The target is a DUF600 domain-containing protein, and the binder is a nanobody, a single antibody variable domain. The site on the target spans helices, β-strands and nearby loops.

Target sequence: MTYEDLYRRIAQIVFSCGPKGARELIVKAELFADDEGGEYQFDYLDENGEPDWFEPDAQAIGDLTEALKDFQQYFVDNEMTEGKPVWNKCIVVINVPEESISIDVQYE

Starting nanobody: QLQLVESGGGLVQAGGSLRLSCTASGSTYDMGWFRQGPGKEREFVAYILGFNGRTYYADSVKGRFTISRDNAKNTLYLQMNSLKSEDTAVYYCAAGGVFNKFAFVWGKGTRVTVSS

Residues are numbered sequentially along each chain, not by an antibody scheme. The target's helices contribute Tyr3, Glu4, Tyr7, Arg8, Ala11 and Phe15 to the site, a strand supplies Glu99 through Val105, and a loop adds Glu79 through Gly83. All structures here are predicted, and each effect comes from comparing computed interfaces, not from measurement. Each mutant carries one swap in the nanobody and is compared with the baseline, the best design so far, which at first is the starting sequence.

Phe104Tyr adds a hydroxyl to a ring that lies against the target's Tyr3, Glu4 and Tyr7, at a position whose backbone hydrogen-bonds to Glu4. Predicted binding is far weaker, and the mutant cannot be placed reliably on the target. The ring tip may have neither room nor a partner for a polar group.

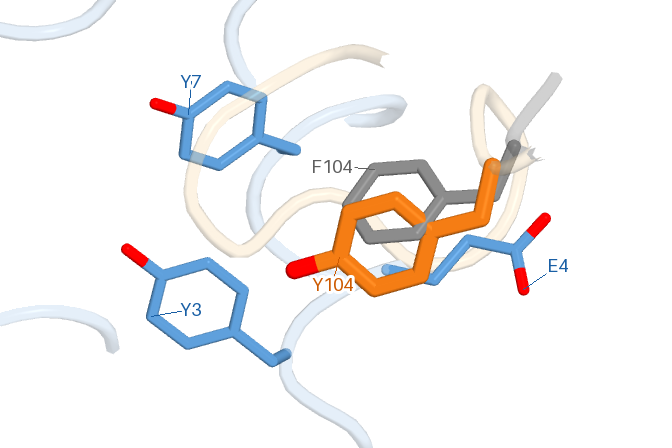
Phe104Tyr is overlaid on the baseline pose, with the old side chain in gray, the new one in orange and target Tyr3, Glu4 and Tyr7 in blue. Each close-up shows one of several predicted models, with close polar atoms joined by dashes; some don't hold up in repeat predictions, and the text doesn't count them.

Phe104Glu puts a carboxylate in place of the same ring, among the same helix residues. The predicted effect is strongly negative, and no dependable pose emerges. The swap probably forfeits aromatic packing while bringing a like charge close to the target's Glu4.

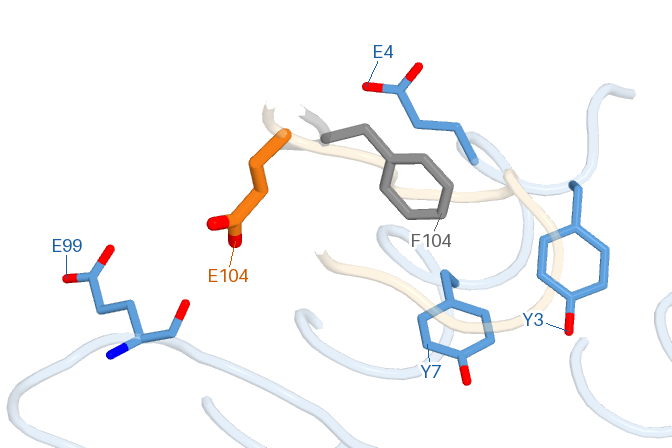
Phe104Glu is laid onto the baseline pose beside target Tyr3, Glu4, Tyr7 and Glu99.

Asp30Phe replaces an aspartate that hydrogen-bonds to both Tyr7 on the target's helix and Ser102 on its strand. This mutant is a much poorer predicted binder, with an uncertain position on the target. A phenyl ring cannot make those bonds and may be too bulky for the space between helix and strand.

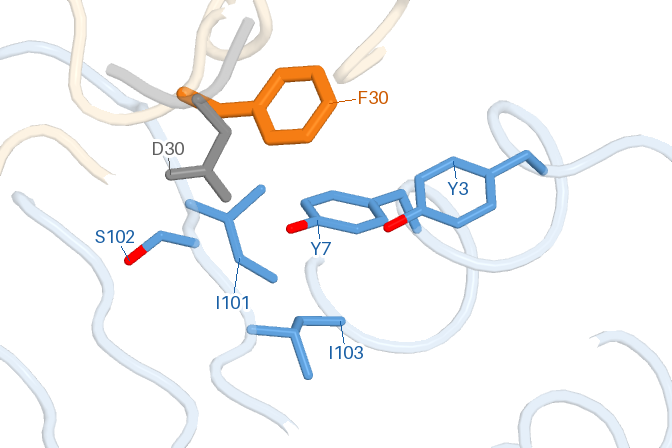
Asp30Phe is shown with target Tyr3, Tyr7, Ile101, Ser102 and Ile103.

Asn100Met alters a residue in the nanobody's third binding loop, CDR3, that has no lasting contact with the target. The swap is predicted to destabilize the complex greatly, leaving its geometry undefined. The contacts do not explain this, though asparagine often supports tight turns and could be shaping the loop.

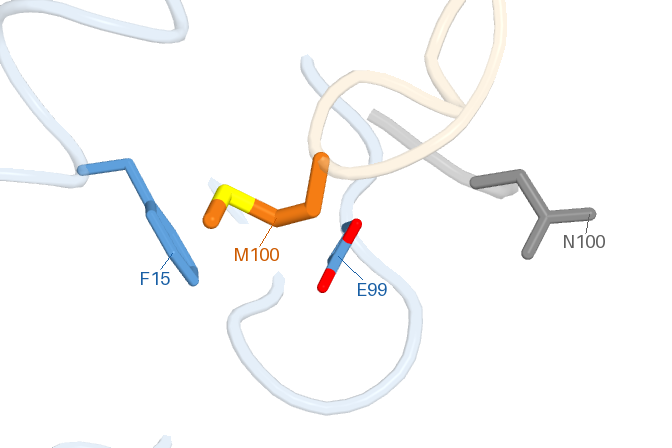
Asn100Met is overlaid on the baseline pose near target Phe15 and Glu99.

Ala103Val enlarges a side chain that only grazes the target's Glu4 and Arg8. Predicted binding is much weaker, and the model settles on no clear arrangement. With so little contact to lose, one possible cause is that valine's branching next to the backbone disturbs the loop's conformation.

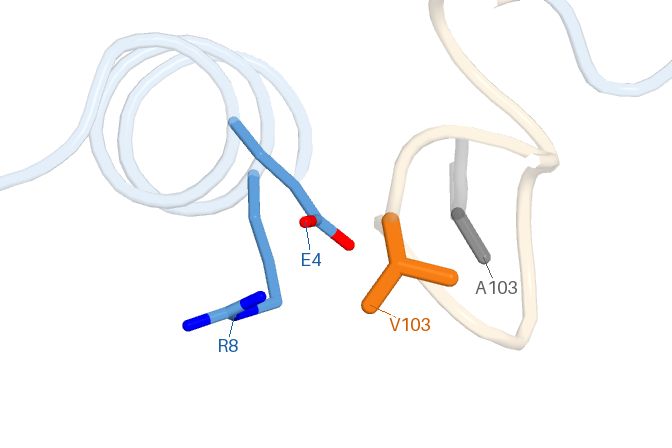
Ala103Val appears beside target Glu4 and Arg8.

Phe104Ser trades the ring resting on the target's Tyr3, Glu4 and Tyr7 for a small polar group. The predicted effect is large and negative, with no trustworthy pose. Taken together, the tyrosine, glutamate and serine mutants suggest that this patch needs a side chain that is both large and nonpolar.

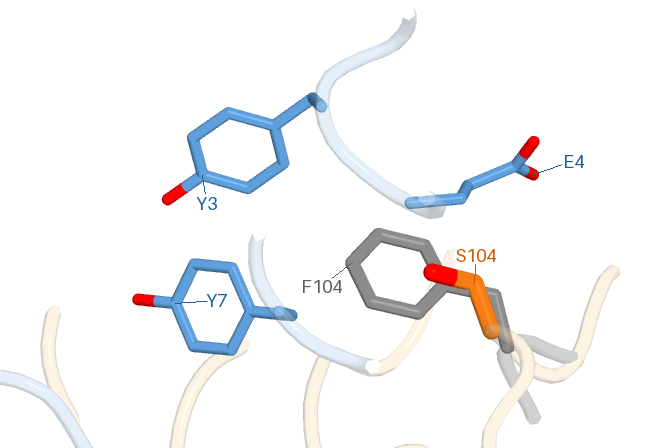
Phe104Ser is shown with target Tyr3, Glu4 and Tyr7.

Val98Asp introduces a charge where valine lightly brushes the target's Glu99 and Ser100. The mutant is a poorer predicted binder, though by less than the preceding ones. Its placement is uncertain, but repulsion from the target's Glu99 is a plausible cause.

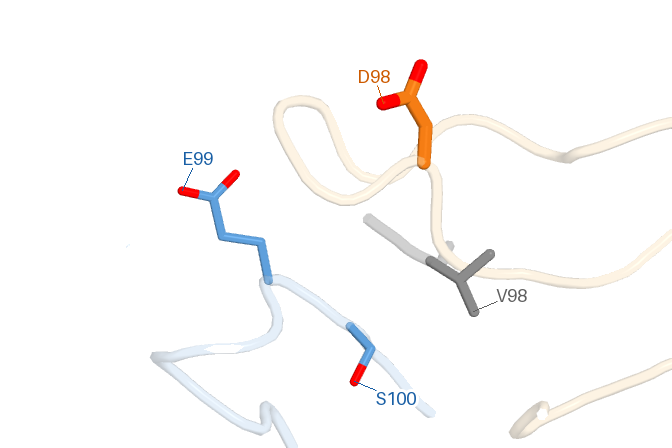
Val98Asp is laid onto the baseline pose next to target Glu99 and Ser100.

Gly97His adds a side chain where the nanobody's backbone hydrogen-bonds directly to the backbone of the target's Ile101. Predicted binding is far weaker, and no reliable contacts can be assigned. Such a close approach of the main chains may depend on glycine's small size or conformational freedom.

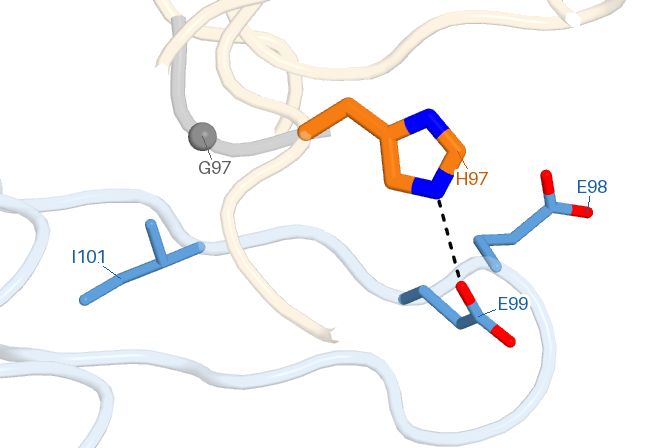
Gly97His appears with target Glu98, Glu99 and Ile101.

Gly97Leu places an aliphatic group at that same backbone link to the target's Ile101. It too is predicted to destabilize the complex severely, and it yields no convincing pose. Since a polar ring and a hydrocarbon fare alike, the difficulty seems to be the loss of glycine, more than the chemistry of its replacement.

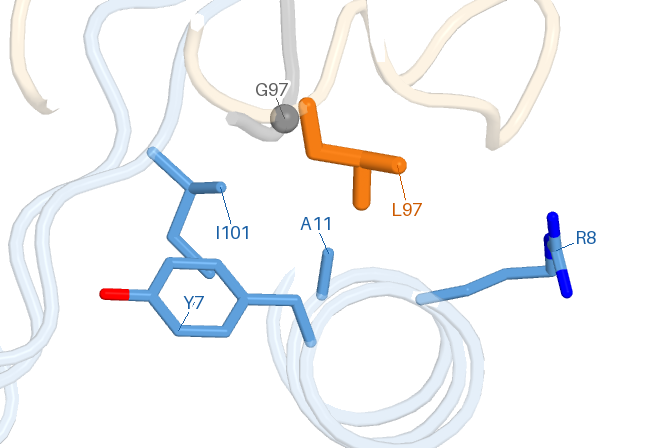
Gly97Leu is shown with target Tyr7, Arg8, Ala11 and Ile101.

Phe102His changes a ring lodged between the target's helix, at Arg8, Ala11 and Phe15, and its strands, at Ile94, Glu99, Ser100 and Ile101. The result is a far poorer predicted binder whose position cannot be fixed. Histidine is also flat, but it is smaller and more polar, and probably a poor match for this largely hydrophobic pocket.

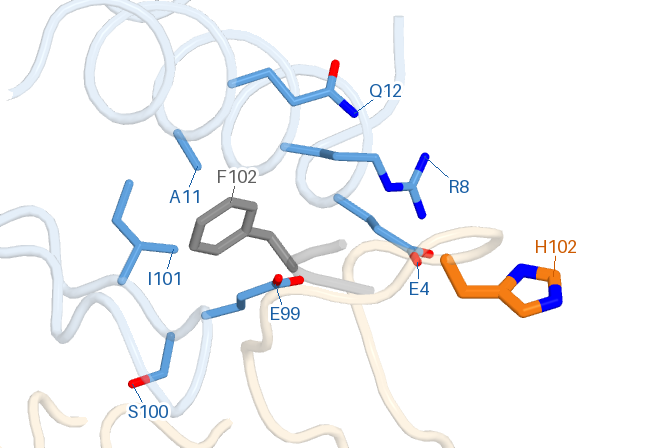
Phe102His is overlaid on the baseline pose among target Glu4, Arg8, Ala11, Gln12, Glu99, Ser100 and Ile101.

Tyr29Leu exchanges an aromatic residue that lies across Ser100, Ile101 and Ser102 of the target's strand. The predicted effect is strongly negative, and the binding mode becomes unclear. Leucine is hydrophobic, but its shorter, branched shape probably cannot cover the strand as a flat ring does.

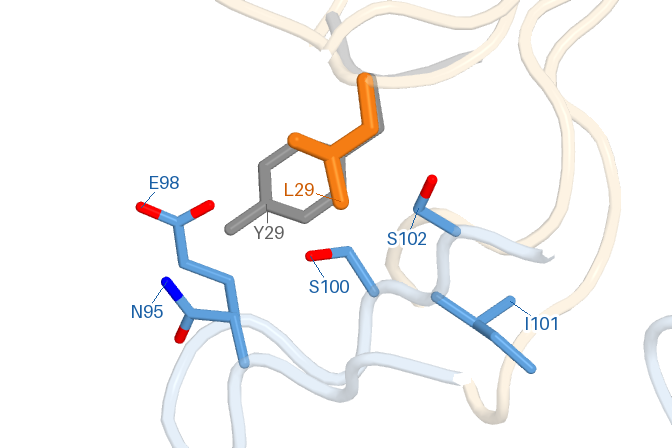
Tyr29Leu appears with target Asn95, Glu98, Ser100, Ile101 and Ser102.

Lys101Glu reverses the charge of a residue whose backbone hydrogen-bonds to the target's Glu99. Predicted binding is weaker, and the pose is doubtful. Glutamate could in principle keep a backbone bond, so the likelier cause is a negative charge near the target's own carboxylate.

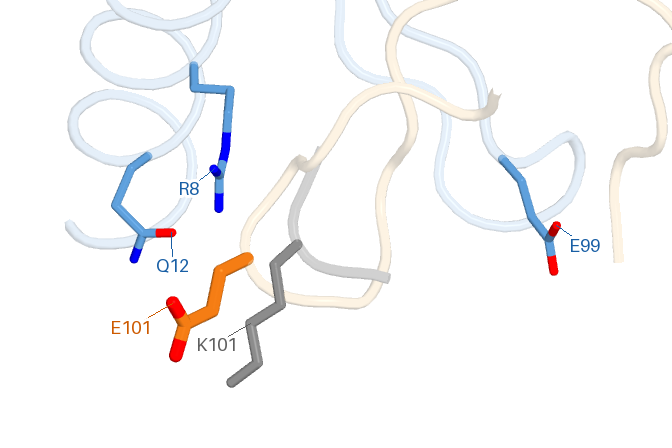
Lys101Glu is shown beside target Arg8, Gln12 and Glu99.

Phe102Ala puts a methyl group in place of the ring that meets the target's Ala11, Phe15, Ile94 and Ile101. This is predicted to destabilize the complex greatly, and no firm arrangement is found. Alanine is nonpolar but would leave most of the pocket empty, which suggests that volume matters here.

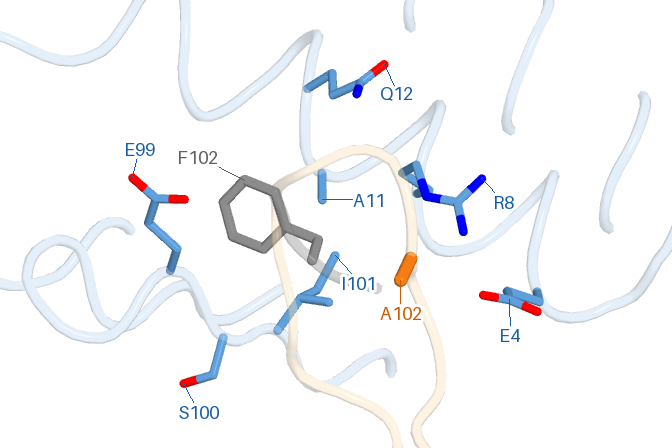
Phe102Ala is laid onto the baseline pose with target Glu4, Arg8, Ala11, Gln12, Glu99, Ser100 and Ile101.

Phe102Arg offers the same pocket a long side chain with a flat, positively charged tip. Predicted binding is much weaker, with the nanobody's placement unresolved. Burying a charge among nonpolar groups is costly, and the target's Arg8 may repel it as well.

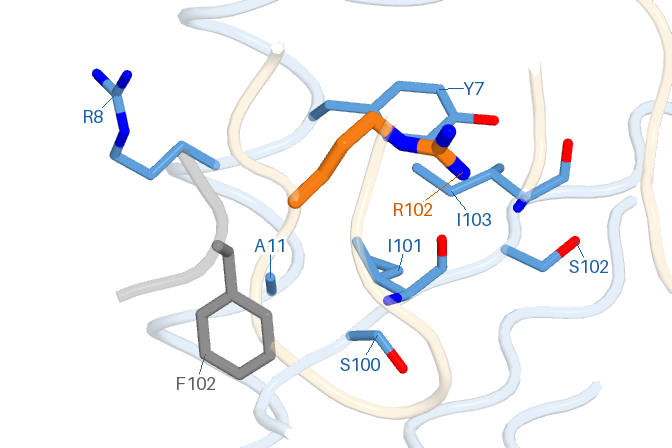
Phe102Arg is overlaid on the baseline pose near target Tyr7, Arg8, Ala11 and Ser100 through Ile103.

Phe102Lys substitutes a flexible chain ending in an amine for the ring between the target's helix and strands. The predicted effect is again large and negative, without a credible pose. Lysine's hydrocarbon stem apparently cannot stand in for the ring, and the swaps at this position together point to a need for uncharged, hydrophobic bulk.

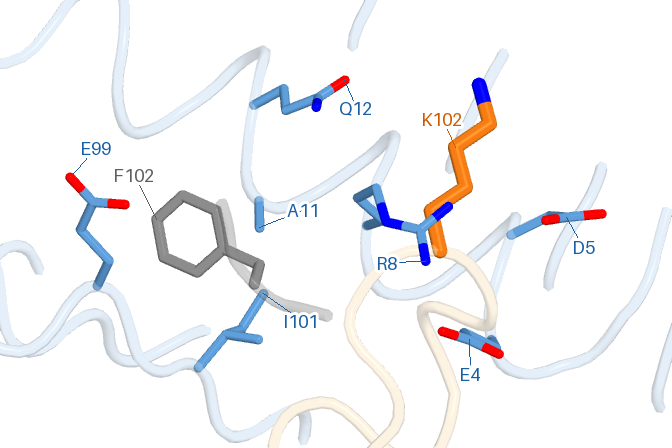
Phe102Lys is laid onto the baseline pose among target Glu4, Asp5, Arg8, Ala11, Gln12, Glu99 and Ile101.

Leu49Asn replaces a leucine resting on the target's Ile103 and Asp104 with an amide of similar size. Predicted binding is stronger, and this mutant becomes the baseline. Asn49 still touches the target's Asp104 and now hydrogen-bonds to its Ser102 and to the backbone of its Ile103. Elsewhere, nanobody Phe51 comes against target Ser102, while nanobody Asp59 loses touch with target Met80. The gain probably arises because the amide pairs with polar groups on the strand that leucine could only cover.

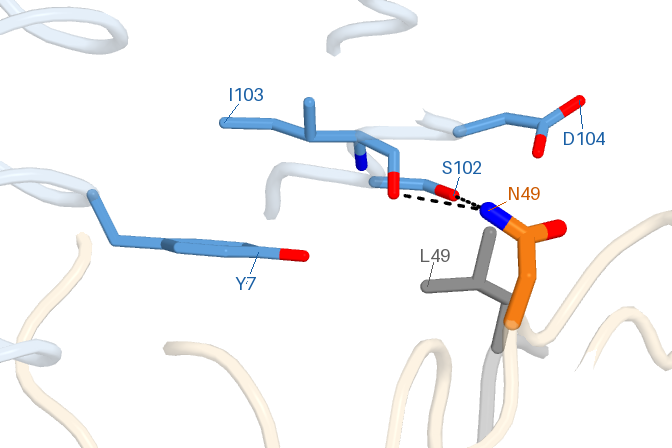
Leu49Asn is shown with target Tyr7, Ser102, Ile103 and Asp104.

Arg54Asn shortens and neutralizes a side chain that lies against the target's Asp104 and forms a salt bridge with it. The swap is predicted to stabilize the complex, so the baseline is now Leu49Asn + Arg54Asn. Asn54 hydrogen-bonds to the same aspartate, and the contact between nanobody Phe51 and target Ser102 disappears. The contacts alone do not explain why giving up a salt bridge helps, though a short amide may cost less to hold in place than a flexible arginine.

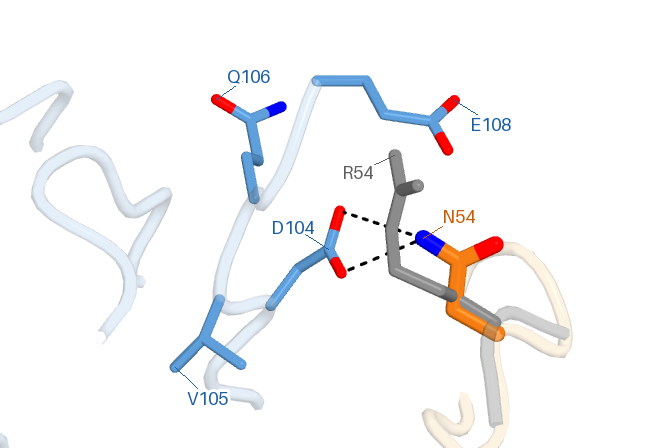
Arg54Asn appears beside target Asp104, Val105, Gln106 and Glu108.

Ala103Asp adds a carboxylate where alanine, in this baseline, just reaches the target's Arg8. Predicted binding is essentially unchanged, and the swap is not carried forward. Asp103 forms a salt bridge with that arginine, and nanobody Trp106 gains packing against target Glu4. The cost of stripping water from the charges may cancel the benefit. Aspartate's tolerance here also suggests that valine's difficulty lies in its shape or nonpolar character, not simply its size.

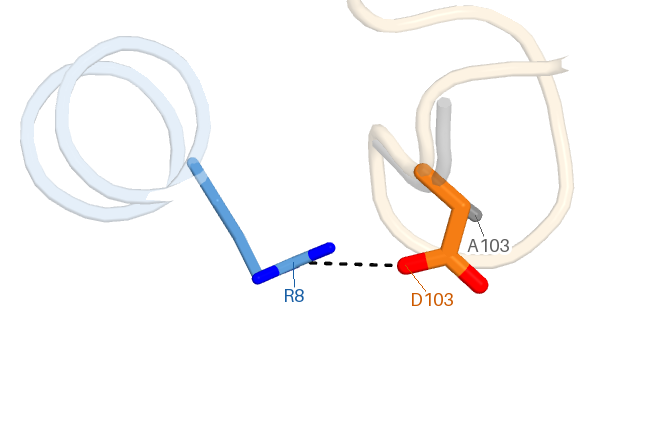
Ala103Asp is shown next to target Arg8.

Asn52Ser exchanges an amide that hydrogen-bonds to the target's Asp104 for a smaller hydroxyl side chain. The predicted effect is positive, and the swap joins the baseline. Ser52 keeps a hydrogen bond to the aspartate. Nanobody Phe51 again meets target Ser102, while nanobody Asp30 stops packing against target Tyr7 but remains hydrogen-bonded to it. With the partner unchanged, the contacts give no clear reason, although serine may let the loop settle more comfortably on the strand.

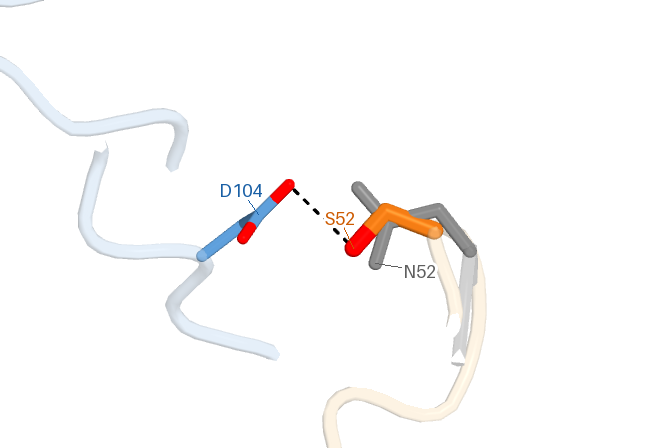
Asn52Ser appears with target Asp104.

The best design in the series is Leu49Asn + Asn52Ser + Arg54Asn, a far better predicted binder than the starting nanobody, with a confidently modelled interface.

Final nanobody: QLQLVESGGGLVQAGGSLRLSCTASGSTYDMGWFRQGPGKEREFVAYINGFSGNTYYADSVKGRFTISRDNAKNTLYLQMNSLKSEDTAVYYCAAGGVFNKFAFVWGKGTRVTVSS

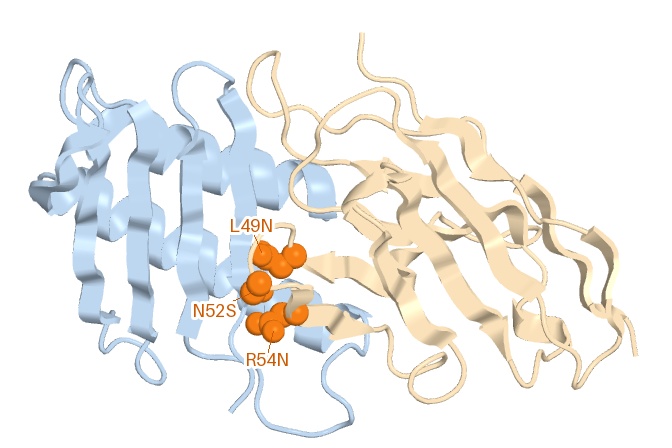
The whole final complex shows the target in pale blue and the nanobody in pale orange, with the side chains of Leu49Asn + Asn52Ser + Arg54Asn as orange spheres.

Against this target, the predictions favor a binder anchored by aromatic rings. Nanobody Phe102 fills the pocket between helix and strands, Phe104 lies on the target's Tyr3, Glu4 and Tyr7, and Tyr29 covers the target's Ser100 through Ser102. Glycine at nanobody position 97 accommodates a backbone bond to the strand, and aspartate at position 30 links strand and helix. In the model, nanobody Phe34, Phe44, Tyr47 and Tyr56 also gather around target Tyr3, and nanobody Asp59 and Lys62 engage the loop around target Glu82, but no mutant tests these positions.

Along the target's Ser102 through Asp104, the predictions favor short, neutral hydrogen-bonding side chains: asparagine at nanobody positions 49 and 54 and serine at 52. A salt bridge is no advantage in itself at 54 or 103. They disfavor smaller, more polar or charged replacements for the nanobody's Phe102 and Phe104, leucine at 29, bulk at 30 or 97, and negative charge at 98 or 101 near the target's Glu99. They also disfavor methionine at 100 and valine at 103, so even CDR3 residues with little target contact should not be assumed free to change.